A helical surface that mixes small nonpolar side chains with charged ones poses a double problem: a binder must fit closely against shallow patches while compensating any charge it shields from water. The site examined here, on a bacterial EthD domain-containing protein, was such a surface, bordered by a strand. The binder was a nanobody (VHH). All structures and binding outcomes were computational predictions, not experimental measurements.

Target sequence: MIKLSILMVRKAGMSYEDFAEHWGTIHAETVAAQPSHKKYIRRYIRNHRTPDVLPGAMQSGLDGIAEIWYDSIEDVKAFFPSPHYRNNVIHDEMTFMDRQKCELIFTTDLKVIS

Starting nanobody: QVQLVESGGGLVQAGGSLRLSCAASGFTSNGGVTHWYRQAPGKEREWVAAITWIGGTKHYADSVKGRFTISRDNAKNTVYLQMNSLKPEDTAVYYCNVTELTDDGVYYHYWGQGTQVTVSS

Numbering is sequential along each chain rather than by an antibody scheme, and residues belong to the nanobody unless assigned to the target. Initially, CDR1 and CDR2 converged on target E29, while CDR3 reached target A32, H37 and K38. Each variant was built on and compared with the current lead, at first the starting nanobody.

## Variant 1

The CDR3 replacements T102E/G105M were strongly disfavored by the calculation. T102 had made no stable contact, and G105 had only grazed target Y44, I45 and R46. No reliable complex emerged, leaving the cause unresolved.

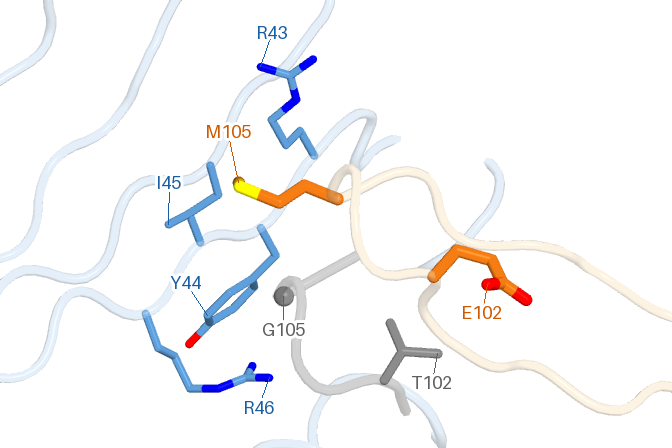
T102E/G105M overlaid on the earlier pose near target R43–R46, with old side chains gray, new ones orange and target residues blue. Here and below, any dashes link polar atoms that lie close in one sampled model; the text counts only contacts that most of the models share.

## Variant 2

With G32A/G105R/Y107F, predicted affinity fell sharply. The CDR1 backbone at G32 had hydrogen-bonded to target E29, and Y107 in CDR3 to the backbone of target A28. Phenylalanine lacks tyrosine's hydroxyl, but without a dependable pose this was only one possible explanation.

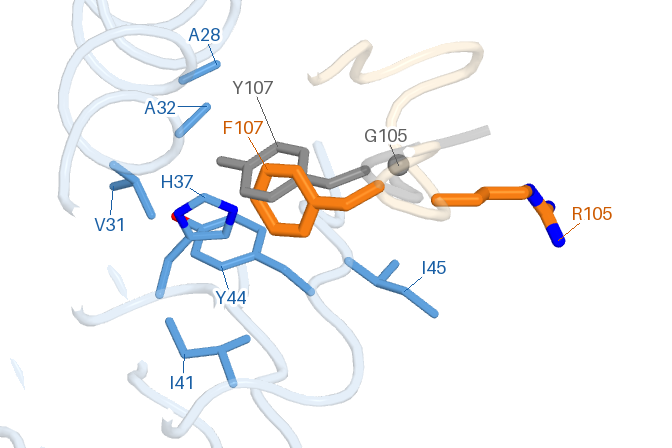
G105R/Y107F near target A28, A32, H37 and Y44.

## Variant 3

T99R/L101V/G105A/Y107F, all in CDR3, was predicted to be highly deleterious. T99 had rested against target A32, and L101 against target A28 and E29. The binding mode became uncertain, so no replacement could be singled out.

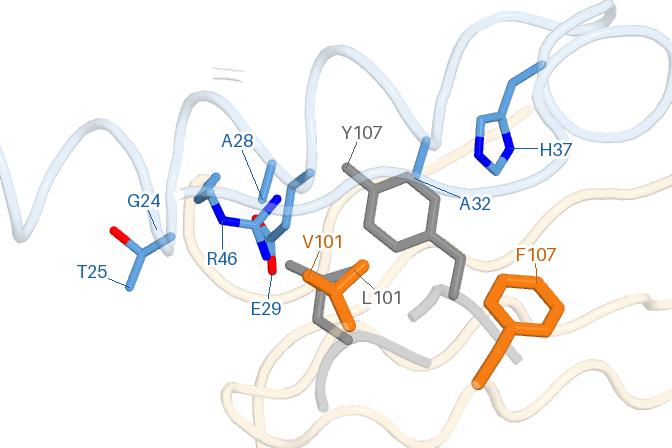
L101V/Y107F superimposed on the earlier pose beside target A28, E29, A32 and H37.

## Variant 4

With G31I/G55A/T99D/H109E, predicted affinity increased, and this variant became the current lead. In CDR3, D99 and E109 each formed a salt bridge with target K38, replacing simple packing against target A32 and K38, respectively. N97 also gained a hydrogen bond to that lysine. In CDR1, I31 covered target T25 and E29, which glycine had scarcely reached, while A55 in CDR2 preserved the backbone bond to target E29. Charge complementarity and added packing plausibly both contributed.

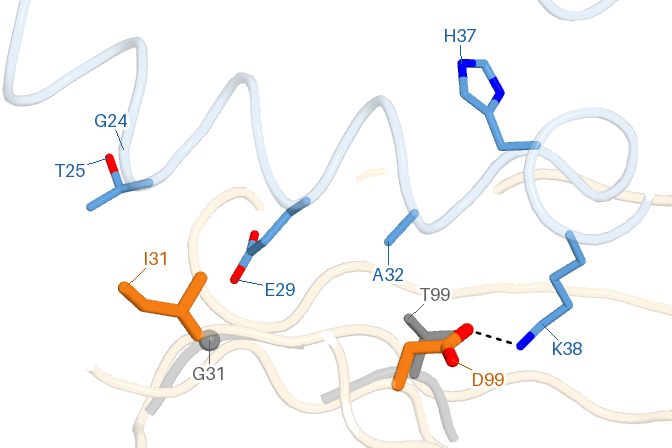
G31I/T99D with target T25, E29, A32 and K38.

## Variant 5

V33I/H59F/N97P/L101F lowered predicted affinity substantially. I33 in CDR1 kept valine's contacts, F59 in CDR2 added target A33, and F101 exchanged target R46 for A32. However, P97 could not reproduce the asparagine's hydrogen bond to target K38, and H35 in CDR1 lost its bond to the backbone of target A32. These polar losses may have outweighed the extra nonpolar surface.

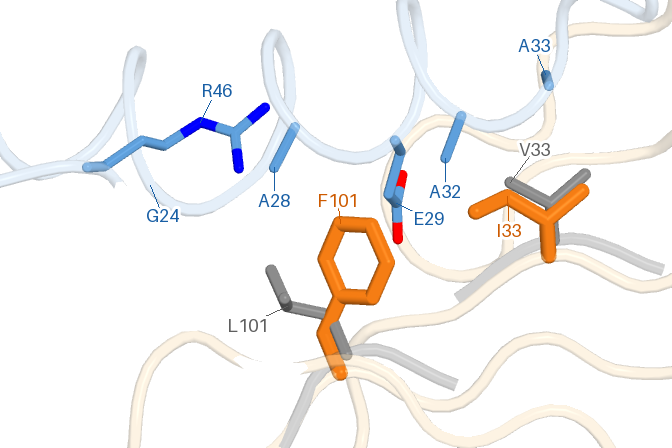
V33I/L101F beside target A28, E29, A32 and A33.

## Variant 6

I54G/D99V was disfavored by the calculation. In CDR2, G54 retained the backbone bond to target E29 but gave up isoleucine's packing against target T25, I26 and E29. Uncharged V99 forfeited the salt bridge to target K38. Either loss could account for the decline.

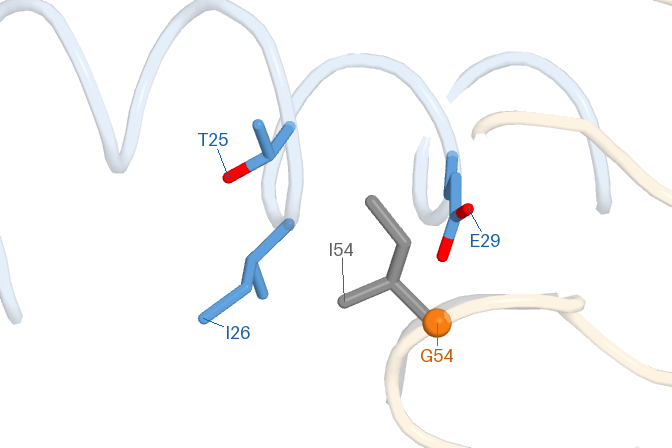
I54G beside target T25, I26 and E29.

## Variant 7

I31F/G32D/H35K/I54L brought a large decrease in predicted affinity. Positions 31, 32 and 54 had all engaged target E29, while H35 had bonded to target A32 and touched target K38. No trustworthy pose was obtained. In the previous arrangement, D32 and K35 would each have approached a like charge, suggesting repulsion.

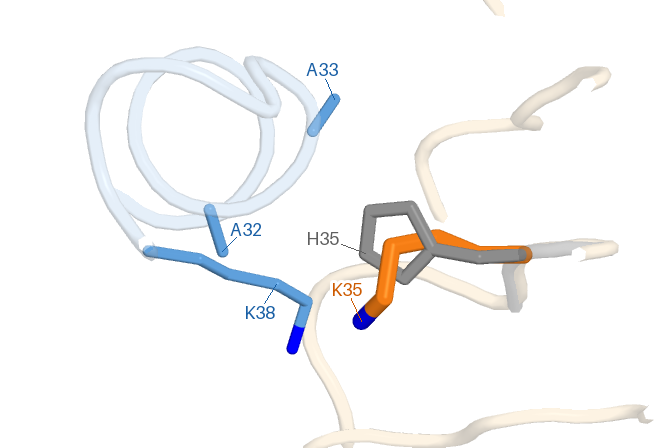
H35K overlaid on the earlier pose near target A32, A33 and K38.

## Variant 8

I31M/V33D/A50L was predicted to be severely deleterious. V33 had lain against target E29, A32 and A33, with A50 of CDR2 just reaching target A33. Aspartate would put negative charge against a glutamate and small nonpolar side chains, although the unresolved binding mode left this a conjecture.

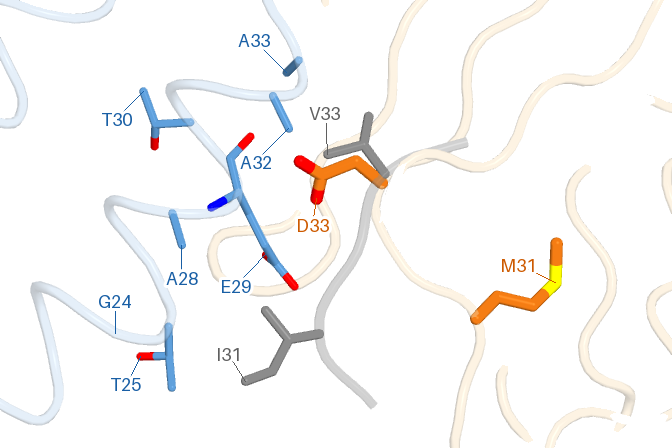
I31M/V33D superimposed on the earlier pose near target T25, E29, A32 and A33.

## Variant 9

For I31R/T52S/N97S, predicted affinity dropped steeply. I31 and the CDR2 residue T52 had flanked target E29, and N97 had bonded to target K38. Although arginine could in principle pair with the glutamate, no credible complex was found.

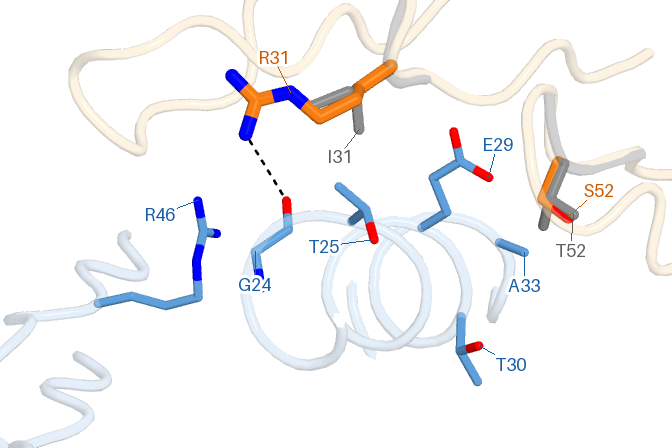
I31R/T52S near target T25, E29 and T30.

## Variant 10

N30S/T57I/V106Y was favored by the calculation and carried forward. In CDR3, Y106 lay against target R43, whereas valine had had no stable partner; aromatic rings suit arginine's flat, charged group. S30 in CDR1 remained marginal, and I57 in CDR2 only brushed target T30. H35 and framework W47 gained contact with target Q34, while Y107 lost its bond to target A28. The new tyrosine was a plausible, though not isolated, contributor.

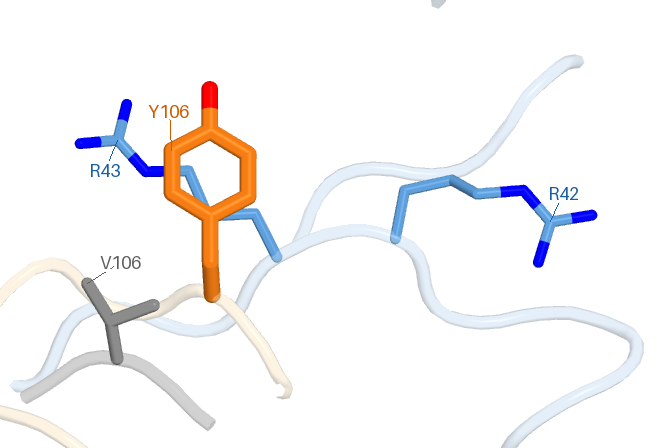
V106Y beside target R42 and R43.

## Variant 11

T52N/Y106T/Y107I produced a marked fall in predicted affinity. N52 still touched target E29, but T106 left target R43. Whereas Y107 had spanned target A32, H37 and Y44, isoleucine only skimmed the histidine. The smaller side chains probably could not replace the broad aromatic surfaces.

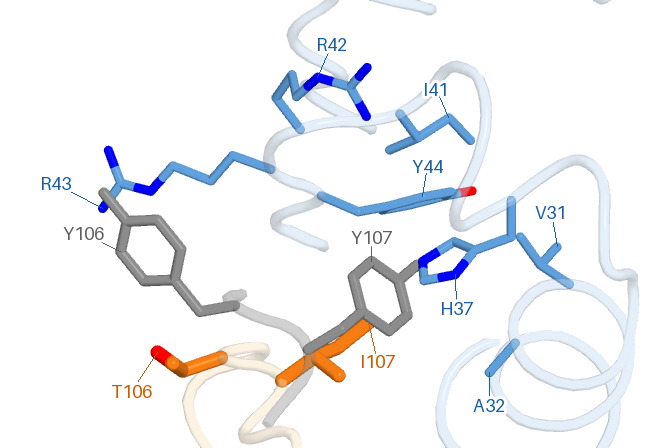
Y106T/Y107I near target A32, H37, R43 and Y44.

## Variant 12

I31L/G32L/I57V/Y107R was strongly disfavored by the calculation. L31 shifted from target E29 toward A28, L32 lost the backbone bond to target E29, and V57 made no lasting contact. R107 abandoned tyrosine's partners for target K38, a like charge. Both the CDR1 and CDR3 contacts thus appeared compromised.

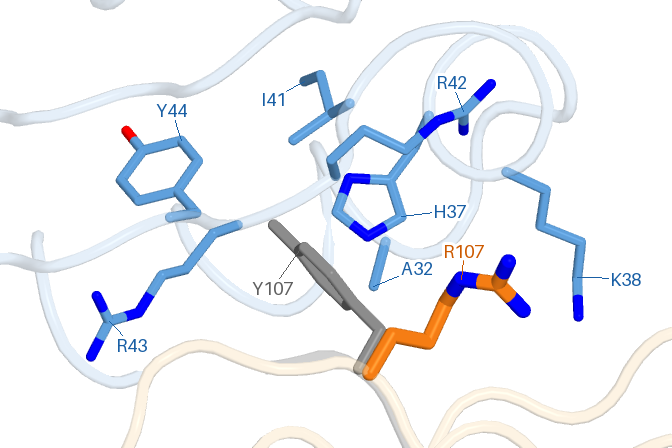
Y107R among target A32, H37, K38 and Y44.

## Variant 13

With the CDR2 pair T52V/H59V, predicted affinity decreased greatly. V52 still met target E29, but the neighboring G32 backbone bond was lost. H59 had hydrogen-bonded to target Q34 and touched target N88, and valine reached neither. Both replacements removed polar groups, which may have mattered here.

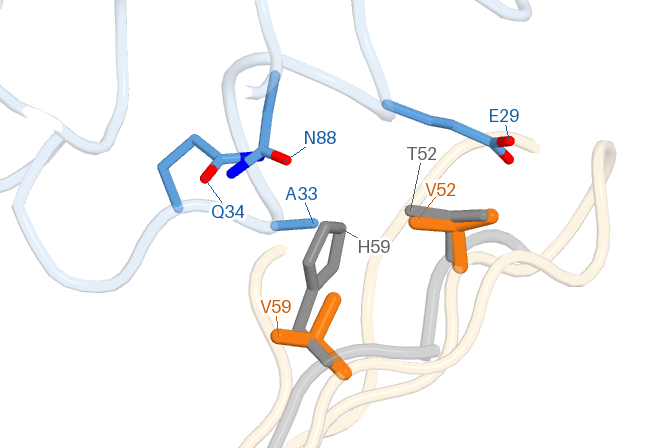
T52V/H59V with target E29, A33, Q34 and N88.

## Variant 14

I54K/E109W was predicted to be deleterious. K54 kept the backbone bond to target E29 but lost packing against it and formed no salt bridge. W109 lay against target H37 and K38, surrendering the ion pair with the lysine. Added bulk apparently did not compensate.

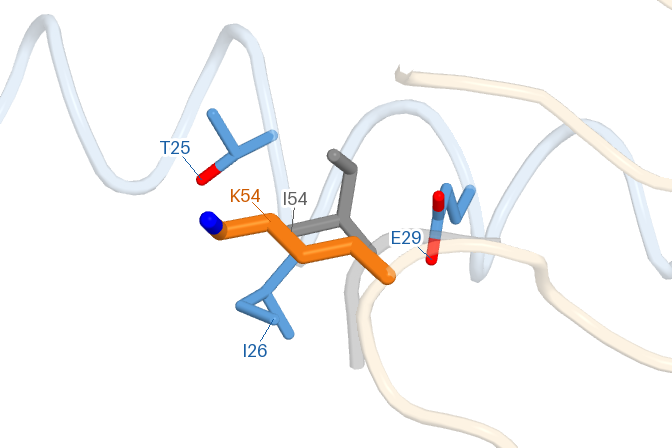
I54K near target T25, I26 and E29.

## Variant 15

For I54T/K58T, predicted affinity rose, and this variant became the current lead. T54 gave up contact with target T25 but added a side-chain hydrogen bond to target E29 alongside the backbone bond. Threonine retains isoleucine's branching while offering the carboxylate a hydroxyl, a plausible benefit. Position 58 in CDR2 had no stable target contact before or after, although an indirect effect remained possible.

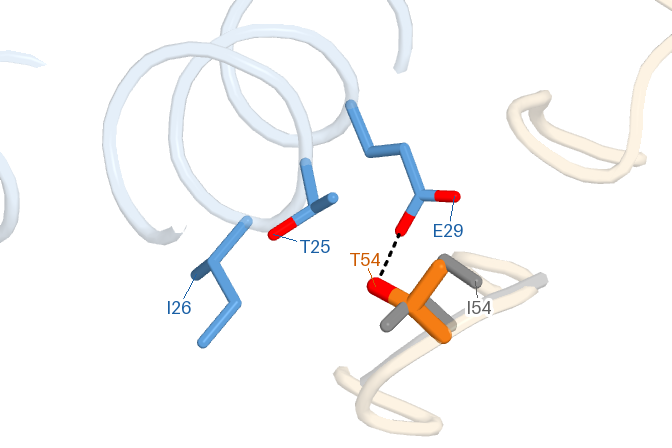
I54T with target T25, I26 and E29.

## Variant 16

L101P/Y107F/E109K caused a large loss of predicted affinity. P101 kept leucine's contacts and added a backbone bond to target R46, while F107 exchanged target H37 for K38. K109 lost the salt bridge to target K38, and D99 its hydrogen bond to target H37. Charge reversal beside the lysine was a likely contributor.

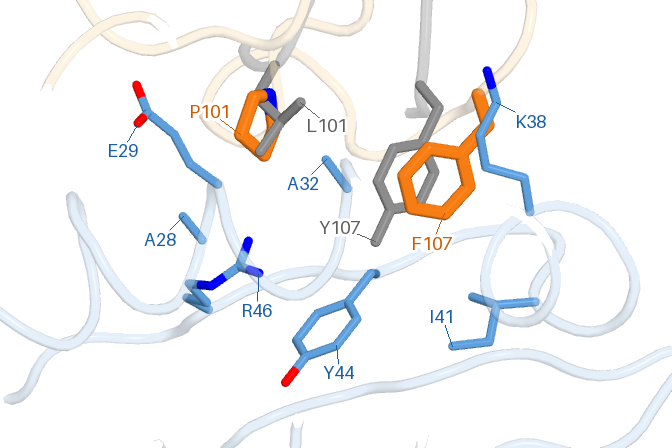
L101P/Y107F near target A28, A32, K38, Y44 and R46.

## Variant 17

T54N/A55N/D99Y/G105E was heavily disfavored by the calculation. Both asparagines preserved their predecessors' contacts. Y99, however, offered only packing where aspartate had bonded to target H37 and K38, and E105 lost glycine's backbone-to-backbone bond with target Y44. The contacts therefore suggested that the damage lay in CDR3.

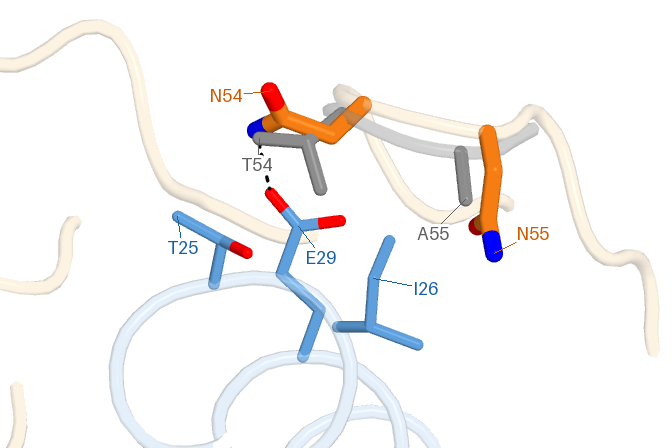
T54N/A55N beside target T25, I26 and E29.

## Variant 18

For T52Q/D99W/Y106F, predicted affinity fell considerably. Q52 extended to target T30 and A33, hydrogen-bonding to the former, and F106 maintained contact with target R43. W99 lost aspartate's polar bonds, and N97 also released target K38. The gains in CDR2 seemingly could not offset the loss of partners for this lysine.

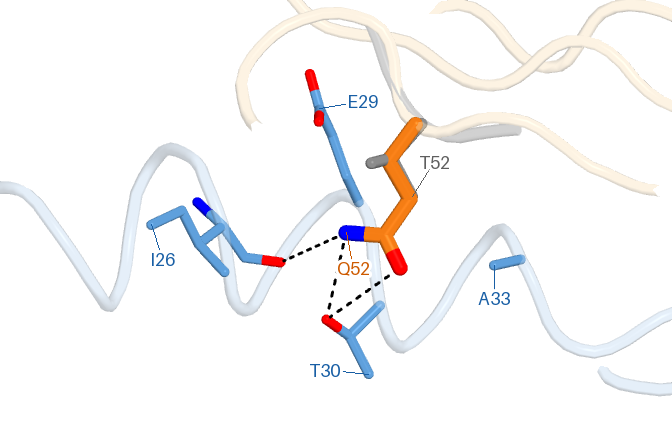
T52Q with target I26, E29, T30 and A33.

## Interface requirements

Variant 15 was the best design overall, with a confidently modelled interface and much higher predicted affinity than the start. It carried N30S/G31I/I54T/G55A/T57I/K58T/T99D/V106Y/H109E.

Final nanobody: QVQLVESGGGLVQAGGSLRLSCAASGFTSSIGVTHWYRQAPGKEREWVAAITWTAGITHYADSVKGRFTISRDNAKNTVYLQMNSLKPEDTAVYYCNVDELTDDGYYYEYWGQGTQVTVSS

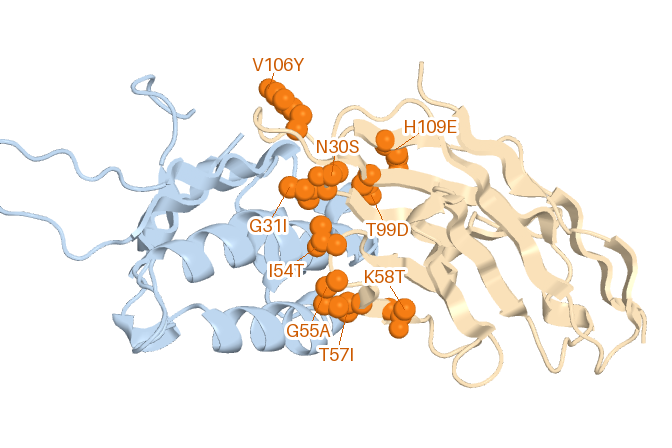
The final complex, with the target pale blue, the nanobody pale orange and side chains differing from the start shown as orange spheres.

Because replacements were always combined, individual preferences remained inferences. Around target K38, the predictions favored acidic residues at 99 and 109, supported by a hydrogen-bonding N97. Around target E29, they favored backbone bonds from G32, W53 and T54, a hydroxyl at 54, and compact packing by I31, V33 and T52. H35 and L101 engaged target A32, and H59 reached target N88. Toward the target strand, the preferred arrangement was glycine at 105 for backbone pairing, an aromatic ring at 106 against target R43, and tyrosine at 107 spanning target A32, H37, I41 and Y44.

The calculations argued against trading the acids at 99 and 109 for nonpolar, aromatic or basic residues, placing like charges near target E29 or K38, enlarging G32 or G105, and replacing Y107.